# Mutating a nanobody against a bacterial transporter

The target is a transporter from Gammaproteobacteria.

Target sequence: MERRPLFFSVLLVAGWSACTGAQAQAGGSVDEIARKLQDPGAAMVSVPFQYNYLGSAGPGGDYDNQQFKVQPVIPFVGERGKFLLRPILPYQWNEFPERRHGFGDLFVQGYYIPTHPGQERATEIGFGAAAMIDTAGHDSLGTGKYSLGPAFILVHKAGKWTLGMLGNHLWSVGGDRDRDDVVITNVQPFVAYSLPKGWAINSTSEISYNWEAASGDRWTVPLGLTASKVVPIGRMPVSFGFGGFYNVERPEYANRWTARLSVTLVFPE

Starting nanobody, numbered sequentially rather than by an antibody scheme: EVQLVESGGGLVQAGESLRLSCAASGSSISKSNMGWYRQPPGKQREGVAAIIYANARHYAESVKGRFAISKANAKNTVYLQMNSLRPEDTAVYYCKVRVAGRLYWGQGTQVTVSS

Backbone model:
Amino acid sequence: MERRPLFFSVLLVAGWSACTGAQAQAGGSVDEIARKLQDPGAAMVSVPFQYNYLGSAGPGGDYDNQQFKVQPVIPFVGERGKFLLRPILPYQWNEFPERRHGFGDLFVQGYYIPTHPGQERATEIGFGAAAMIDTAGHDSLGTGKYSLGPAFILVHKAGKWTLGMLGNHLWSVGGDRDRDDVVITNVQPFVAYSLPKGWAINSTSEISYNWEAASGDRWTVPLGLTASKVVPIGRMPVSFGFGGFYNVERPEYANRWTARLSVTLVFPE
Amino acid sequence: EVQLVESGGGLVQAGESLRLSCAASGSSISKSNMGWYRQPPGKQREGVAAIIYANARHYAESVKGRFAISKANAKNTVYLQMNSLRPEDTAVYYCKVRVAGRLYWGQGTQVTVSS
């Protein structure tokens, strides 16, 4: 009685044929996926897994923190435009302010980009909202507040360049009355350059301004670079990224530098 | 101009408690990071405890579980409760605040713990 090697044989033959054709077409397809991954407005399902090592935090710069984020991008494409849902769930391992690990606050962004069906533009603008949800496991890992406010996205593509900005502003609207209010502006300018063979170089600055902090402790301004490469693993494109950031402005006790590793699963259909 | 005045130091025996106070003037500290530092005899100044904006509290490992930092915004004052004191806690204790990007230090208060 022949056991079903047909699935295995079909996968091997289709895998071999897809690898041969995918090598020629995956070179182009890999470059297109890598380019789309630099566009936060792209209508492509992806799941970034991001590890951050947050160095030189706390008094004397003697503490390091670690953060892991899962950041799915979920597009909904309609006849009049597209809607992007971007939840971000952090898990933290802190030495400072206390030795604690657990989930941070869930951050959710939603953007509507009114792009006509079948017509893409070099510049796209979208509007939406963001929310920060009090999901932290301990007080030192989150704000204790439920916050929300407006958000925007701007993307411009020019040849191998992809650039633009995301932004949001949040006000606390609920949560623990004994905790400080949240009033924060986040602005994320980015510039990326696409290279052959699925490579890209990106500079994204996750700038924040905390309106509730003392004067002189309101800005966080990182500068840095990442490099990434899309690699086909079977039929799934996977992006591997690595980079580093230096905070040229930071509140007292914030980390001075960040090392980042990322793995992004891409679902192009 | 921000000024910080520490008080509450003194001579105590091992196992006893002290409460240090740091009164600030010239600016509100309600949104500021505040910290306690100490300088043991013949050693460099080291961090002891801090209150981070949003009420997070940090303690050096050597004092964790024995010391407690708190603040009273209405009095513009930060406190350090020091319990189960040990001879190695002997130091000059300093209060620090950061206001408008500048660091301000108090004059220090002596804490001496005898065995």
């Amino acid at each position: 009685m022949e056991r079903r090697p047909l699935f295995f044989s079909v996968l091997l033959v289709a895998g071999w044929s897809a690898c041969t054709g995918a090598q020629a077409q995956a070179g182009g397809s890999v470059d297109e996926i890598a380019r789309k991954l630099q566009d936060p407005g792209a209508a492509m399902v992806s799941v970034p897994f991001q590890y951050n090592y947050l160095g030189s935090a706390g008094p004397g710069g003697d503490y390091d923190n670690q953060q892991f984020k899962v950041q799915p991008v979920i597009p909904f494409v309609g006849e009049r435009g597209k809607f992007l849902l971007r939840p971000i769930l952090p898990y933290q391992w802190n030495e400072f302010p206390e030795r604690r690990h657990g989930f941070g606050d869930l951050f959710v962004q939603g953007y509507y980009i009114p792009t006509h069906p079948g017509q893409e533009r070099a510049t796209e603008i979208g509007f939406g909202a963001a929310a920060m949800i009090d999901t932290a496991g301990h007080d030192s890992l989150g704000t204790g507040k439920y916050s929300l406010g407006p958000a925007f996205i701007l993307v411009h593509k020019a040849g191998k360049w992809t650039l633009g900005m995301l932004g949001n502003h949040l006000w606390s609207v609920g949560g623990d009355r004994d905790r400080d209010d949240v009033v924060i502006t986040n602005v994320q300018p980015f510039v990326a350059y696409s290279l052959p063979k699925g490579w890209a170089i990106n500079s994204t600055s996750e700038i924040s301004y905390n309106w509730e902090a003392a004067s002189g402790d309101r800005w966080t301004v990182p500068l840095g670079l990442t490099a990434s490469k899309v690699v086909p693993i079977g039929r799934m494109p996977v992006s591997f990224g690595f980079g580093g950031f230096y905070n040229v402005e930071r509140p007292e006790y914030a980390n001075r530098w960040t090392a980042r590793l990322s793995v992004t699963l891409v679902f192009p259909e | 101009e921000v000024q910080l005045v520490e008080s509450g130091g003194g001579l105590v025996q091992a196992g006893e408690s002290l409460r240090l106070s740091c009164a600030a003037s010239g600016s509100s500290i309600s949104k500021s990071n505040m910290g306690w530092y100490r300088q043991p005899p013949g050693k460099q100044r080291e961090g002891v405890a801090a209150i981070i904006y949003a009420n997070a509290r940090h303690y050096a490992e050597s004092v964790k579980g024995r010391f407690a930092i708190s603040k009273a915004n209405a009095k513009n004052t930060v406190y350090l409760q020091m319990n189960s004191l040990r001879p190695e806690d002997t130091a000059v204790y300093y209060c620090k605040v950061r206001v408008a990007g500048r660091l301000y230090w108090g004059q220090g208060t002596q804490v001496t713990v005898s065995s």

Every structure and binding change here is a computer prediction, not an experimental observation.

## Round 1: Y53Q

Let's talk about Y53Q. It is predicted to help binding. In the nanobody's CDR2, Y53 rests against the target's D180, E212 and A213 and hydrogen-bonds to the E212 backbone. Glutamine only grazes target residues A213, A214, D217 and P251. A flexible polar side chain may suit these charged loops better than a bulky ring, but the contacts alone don't explain the gain. Y53Q enters the working design.

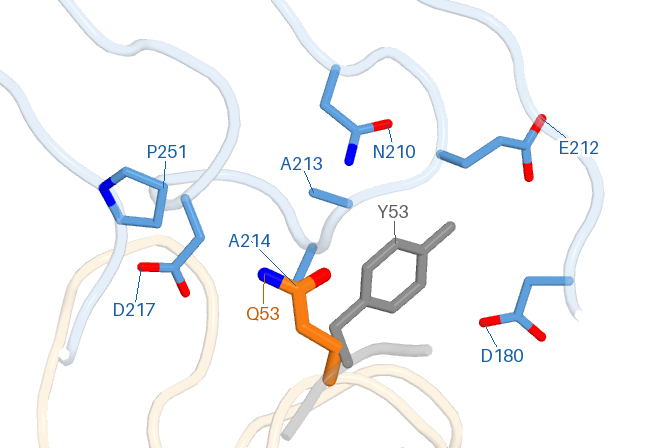
Y53Q near target residues D180, E212, A213 and A214, with the old side chain in gray, the new one in orange and the target's residues in blue. Throughout, dashed lines are the polar contacts of just the one model drawn; some don't hold up in repeat predictions, and the text doesn't count them.

## Round 2: G101L

The predicted effect of G101L on affinity is detrimental. G101, in CDR3, makes a backbone-to-backbone hydrogen bond with the target's S215. Leucine trades it for contact with the neighboring G216, and the nanobody's R98 stops packing against target D217. A purely greasy side chain seems to offer too little in return for the lost bond. Glycine stays.

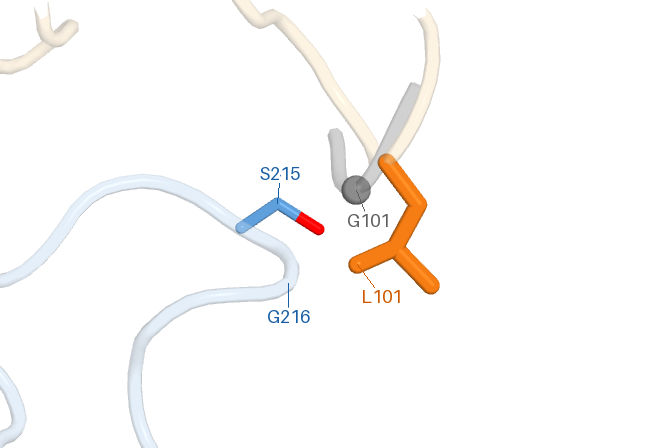
G101L beside the target's S215 and G216.

## Round 3: G101N

With G101N, predicted affinity falls relative to the working design. Asparagine also gives up the backbone bond, and it only brushes the target's S215 and G216. The nanobody's R98 loses its hydrogen bond to the G216 backbone and its packing with D217, which new contacts from CDR1's K31 to target E212 and A213 apparently cannot offset. Asparagine is polar, but perhaps too short to find a partner. We keep glycine.

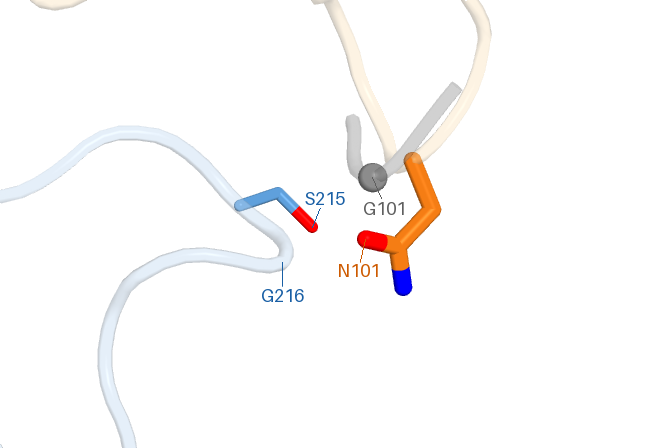
G101N next to target residues S215 and G216.

## Round 4: G101Y

Next comes G101Y, which helps binding in the model. The backbone bond to the target's S215 goes again, but tyrosine lies against G216 and reaches E249, on a target strand, with a hydrogen bond. Over in CDR2, Q53 gains a bond to the target's E212 backbone and contact with A213, while A54 bonds to target D180.

R98 loses its packing with D217 just as it did with leucine, so that loss alone can't decide the outcome. The likely difference is a long, flat side chain with a polar tip. The working design takes on G101Y.

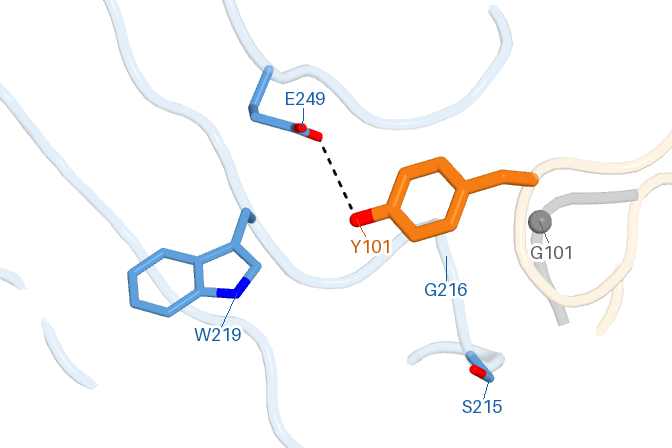
G101Y with the target's S215, G216, W219 and E249.

## Round 5: L103I

For L103I, essentially no effect on affinity is expected. L103 in CDR3 only skims the target's E252, and isoleucine makes no lasting contact. The CDR2 contacts gained in round 4 vanish too, which suggests they carry little weight. Leucine remains.

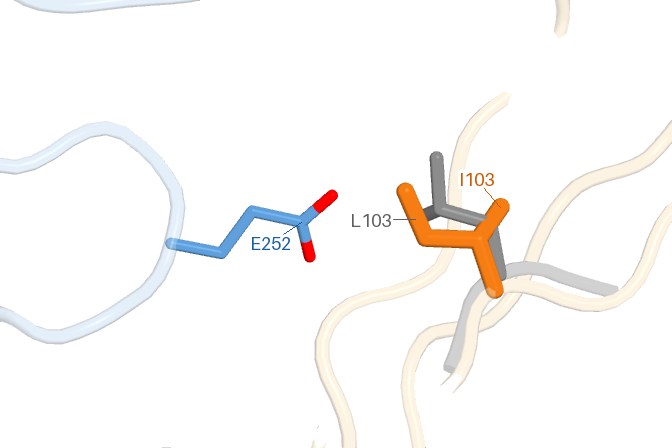
L103I near the target's E252.

## Round 6: N33F

After N33F, predicted affinity drops far below that of the working design. N33, in CDR1, sits against the target's Y253, a residue also engaged by the nanobody's Y37, I52 and K96. With phenylalanine, the model cannot place the nanobody reliably, so there are no new contacts to interpret. A large ring may simply not fit in this busy spot. N33F is discarded.

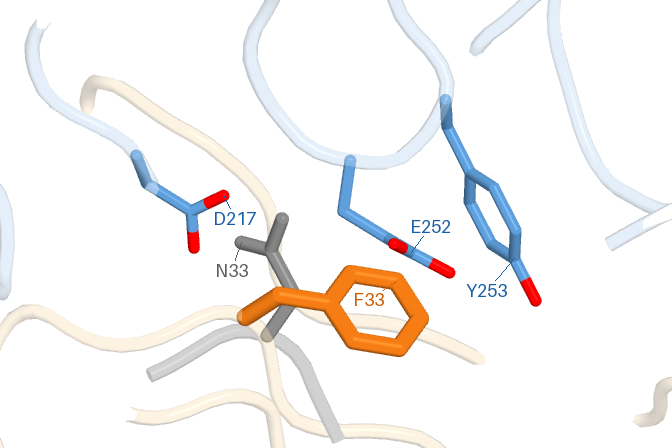
N33F with target residues D217, E252 and Y253.

## Round 7: R98Y

Now consider R98Y, which is predicted to hurt binding badly. R98 in CDR3 forms a salt bridge with the target's D217, hydrogen-bonds to the G216 backbone and leans on E252. The tyrosine variant yields no trustworthy bound structure. Losing a positive charge between acidic residues is a plausible cause, so arginine stays.

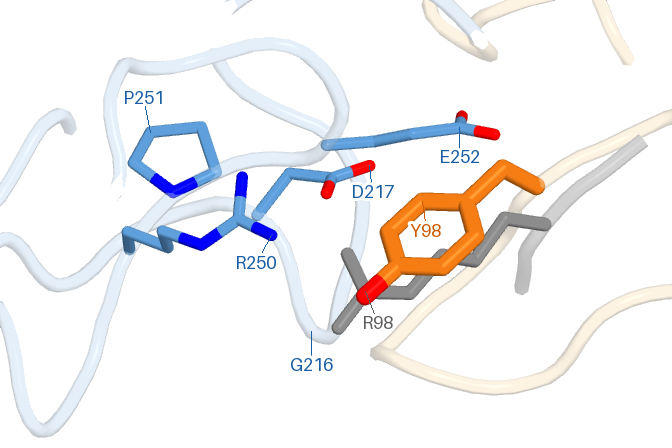
R98Y, laid onto the earlier design's pose, with the target's G216, D217 and E252.

## Round 8: Y101D

The computed effect of Y101D on affinity is strongly detrimental. Aspartate loses tyrosine's hydrogen bond to target E249 and makes only glancing contact with S215 and G216. The nanobody's N33 also lets go of target Y253, and A54 of D180. Besides being short, aspartate brings a negative charge to an acidic surface, which probably repels it. Tyrosine is retained.

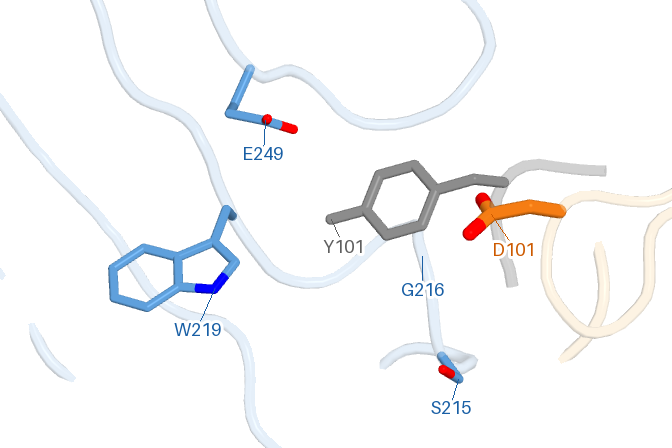
Y101D near the target's S215, G216 and E249.

## Round 9: H58W

Predicted affinity rises over the working design with H58W. H58 in CDR2 nestles among the target's P59, Y63, F96 and P97, hydrogen-bonding to Y63 and the P97 backbone. Tryptophan keeps the same neighbors and the Y63 bond, but drops the bond to P97. Elsewhere, K31, Q53 and A54 on the nanobody lose contacts with target A214, E212 and D180, respectively.

Prolines and aromatics make good partners for a broad ring, so better packing probably outweighs these losses. H58W is carried forward.

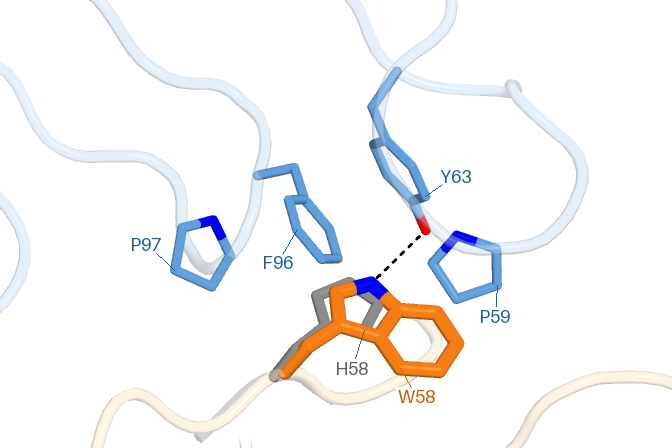
H58W among target residues P59, Y63, F96 and P97.

## Round 10: N33I + A56L

Let's look at N33I + A56L. Together they are predicted to help binding. I33 keeps asparagine's contact with the target's Y253, offering that ring a hydrophobic partner smaller than phenylalanine. In CDR2, L56 retains alanine's contact with target P97 and extends to S140. The nanobody also gains hydrogen bonds from Q53 to target R179 and from R98 to the R250 backbone.

Either mutation could improve the fit, and since neither is tried alone, we can't divide the credit. Both join the working design.

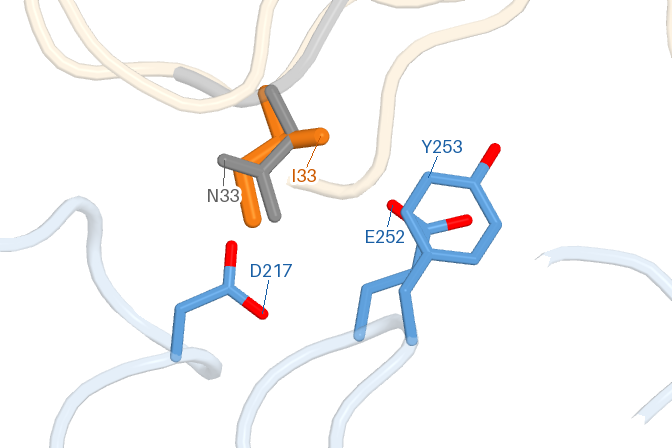
N33I beside the target's D217, E252 and Y253.

## Round 11: Y101F

The expected effect of Y101F on affinity is unfavorable. Both rings lie against the target's G216, and Y101 no longer shows its bond to E249 in the current working design, so the contacts don't explain the drop. Still, the hydroxyl is the only chemical difference, and it may help through a transient bond or by suiting the polar surroundings. We keep tyrosine.

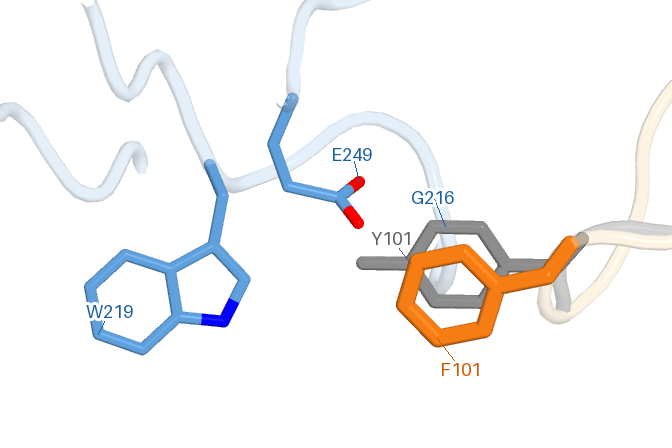
Y101F with target residues G216, W219 and E249.

## Round 12: W58I

Against the working design, W58I sharply lowers predicted affinity. Isoleucine still meets the target's F96 and P97, but loses P59 and Y63, hydrogen bond included. The bonds gained in round 10 disappear as well, although I33 picks up contact with target E252 and Q53 with P251. Hydrophobicity alone seems insufficient here: histidine and tryptophan both span the patch and bond to Y63. Tryptophan stays.

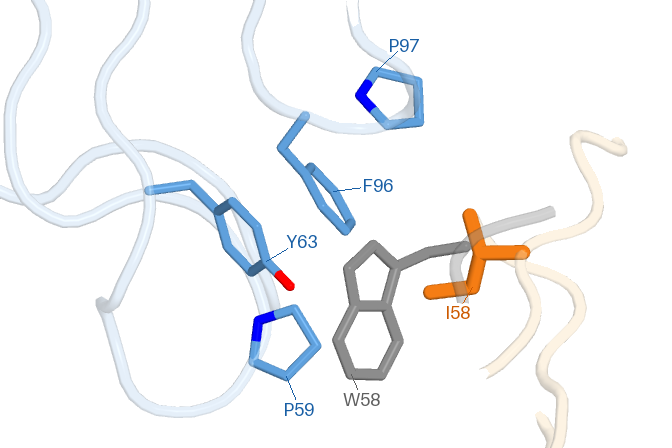
W58I with the target's P59, Y63, F96 and P97.

## Round 13: R98L + L103I

Now take R98L + L103I, a pair predicted to hurt binding severely. L98 still touches the target's D217, but the salt bridge, the bonds to the G216 and R250 backbones and the E252 contact are gone. I103 again has no stable partner. The nanobody's W58 and K96 also lose their hydrogen bonds to target Y63 and Y253.

Because L103I alone was about neutral on an earlier design, R98L is the likelier cause, in line with round 7. Neither is kept.

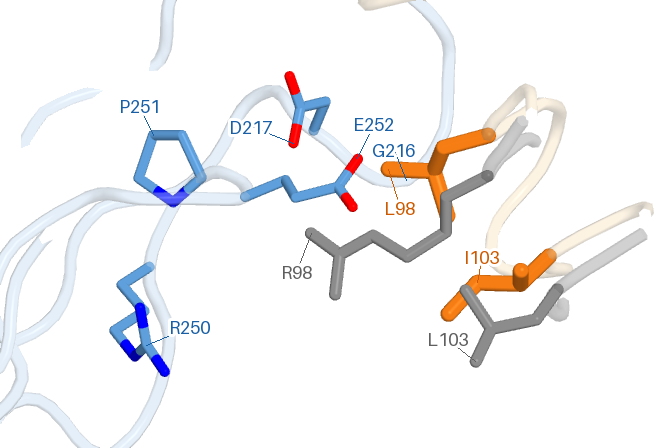
R98L + L103I near target residues G216, D217, R250 and E252.

## Round 14: V99L

V99L is expected to leave affinity about the same. V99 in CDR3 lightly brushes the target's S215, and leucine adds only a similarly faint touch on A214. The extra carbon seems to find little to grip, and valine remains.

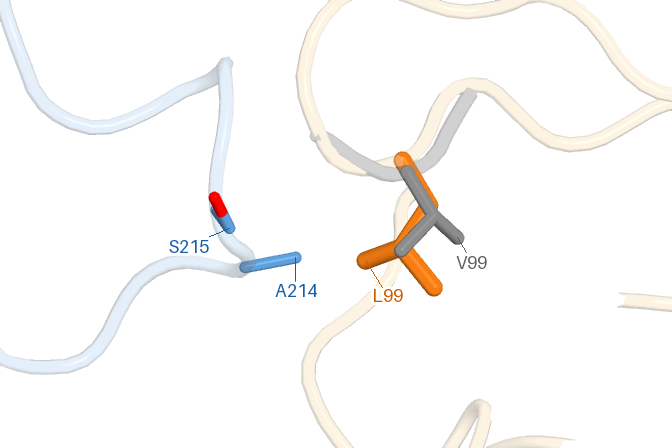
V99L beside the target's A214 and S215.

## The final design

The best design overall is the one from round 10, carrying N33I + Y53Q + A56L + H58W + G101Y. It is predicted to bind far better than the start, with a confidently modelled interface.

Final sequence: EVQLVESGGGLVQAGESLRLSCAASGSSISKSIMGWYRQPPGKQREGVAAIIQANLRWYAESVKGRFAISKANAKNTVYLQMNSLRPEDTAVYYCKVRVAYRLYWGQGTQVTVSS

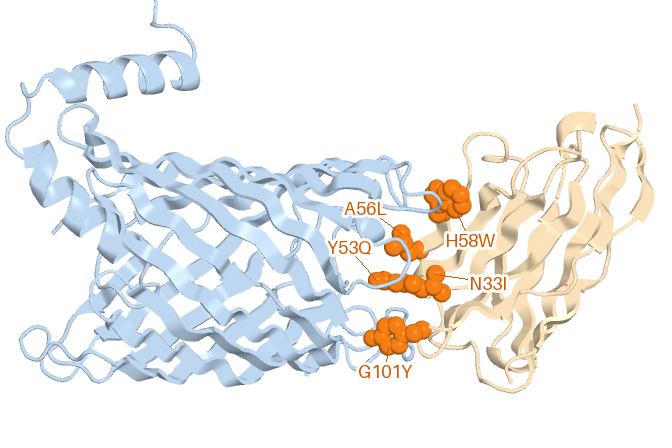
The final complex, with the target in pale blue, the nanobody in pale orange and the side chains that differ from the start as orange spheres.

## What this target wants from a binder

The predictions favor positive charge against the target's acidic loops. The nanobody's R98 pairs with D217 and bonds to nearby backbone, and both designs replacing it fare far worse. K31 and K96 form salt bridges with target E212 and E252, though neither is tested by mutation.

They also favor a broad, hydrogen-bonding ring at nanobody position 58, with tryptophan the best tried against the target's P59, Y63, F96 and P97. At position 101, beside target G216, tyrosine leads, and at 53, glutamine beats tyrosine. Mid-sized hydrophobic side chains at 33 and 56 help as a pair, meeting target Y253 and P97. The nanobody's Y37, I52 and K96 complete the hold on Y253, while A100 bonds backbone to backbone with target S215.

The modelled results argue against phenylalanine at 33, isoleucine at 58, an uncharged residue at 98, and a short or purely hydrophobic side chain at 101, above all an acidic one. Conservative swaps at 99 and 103 make little predicted difference.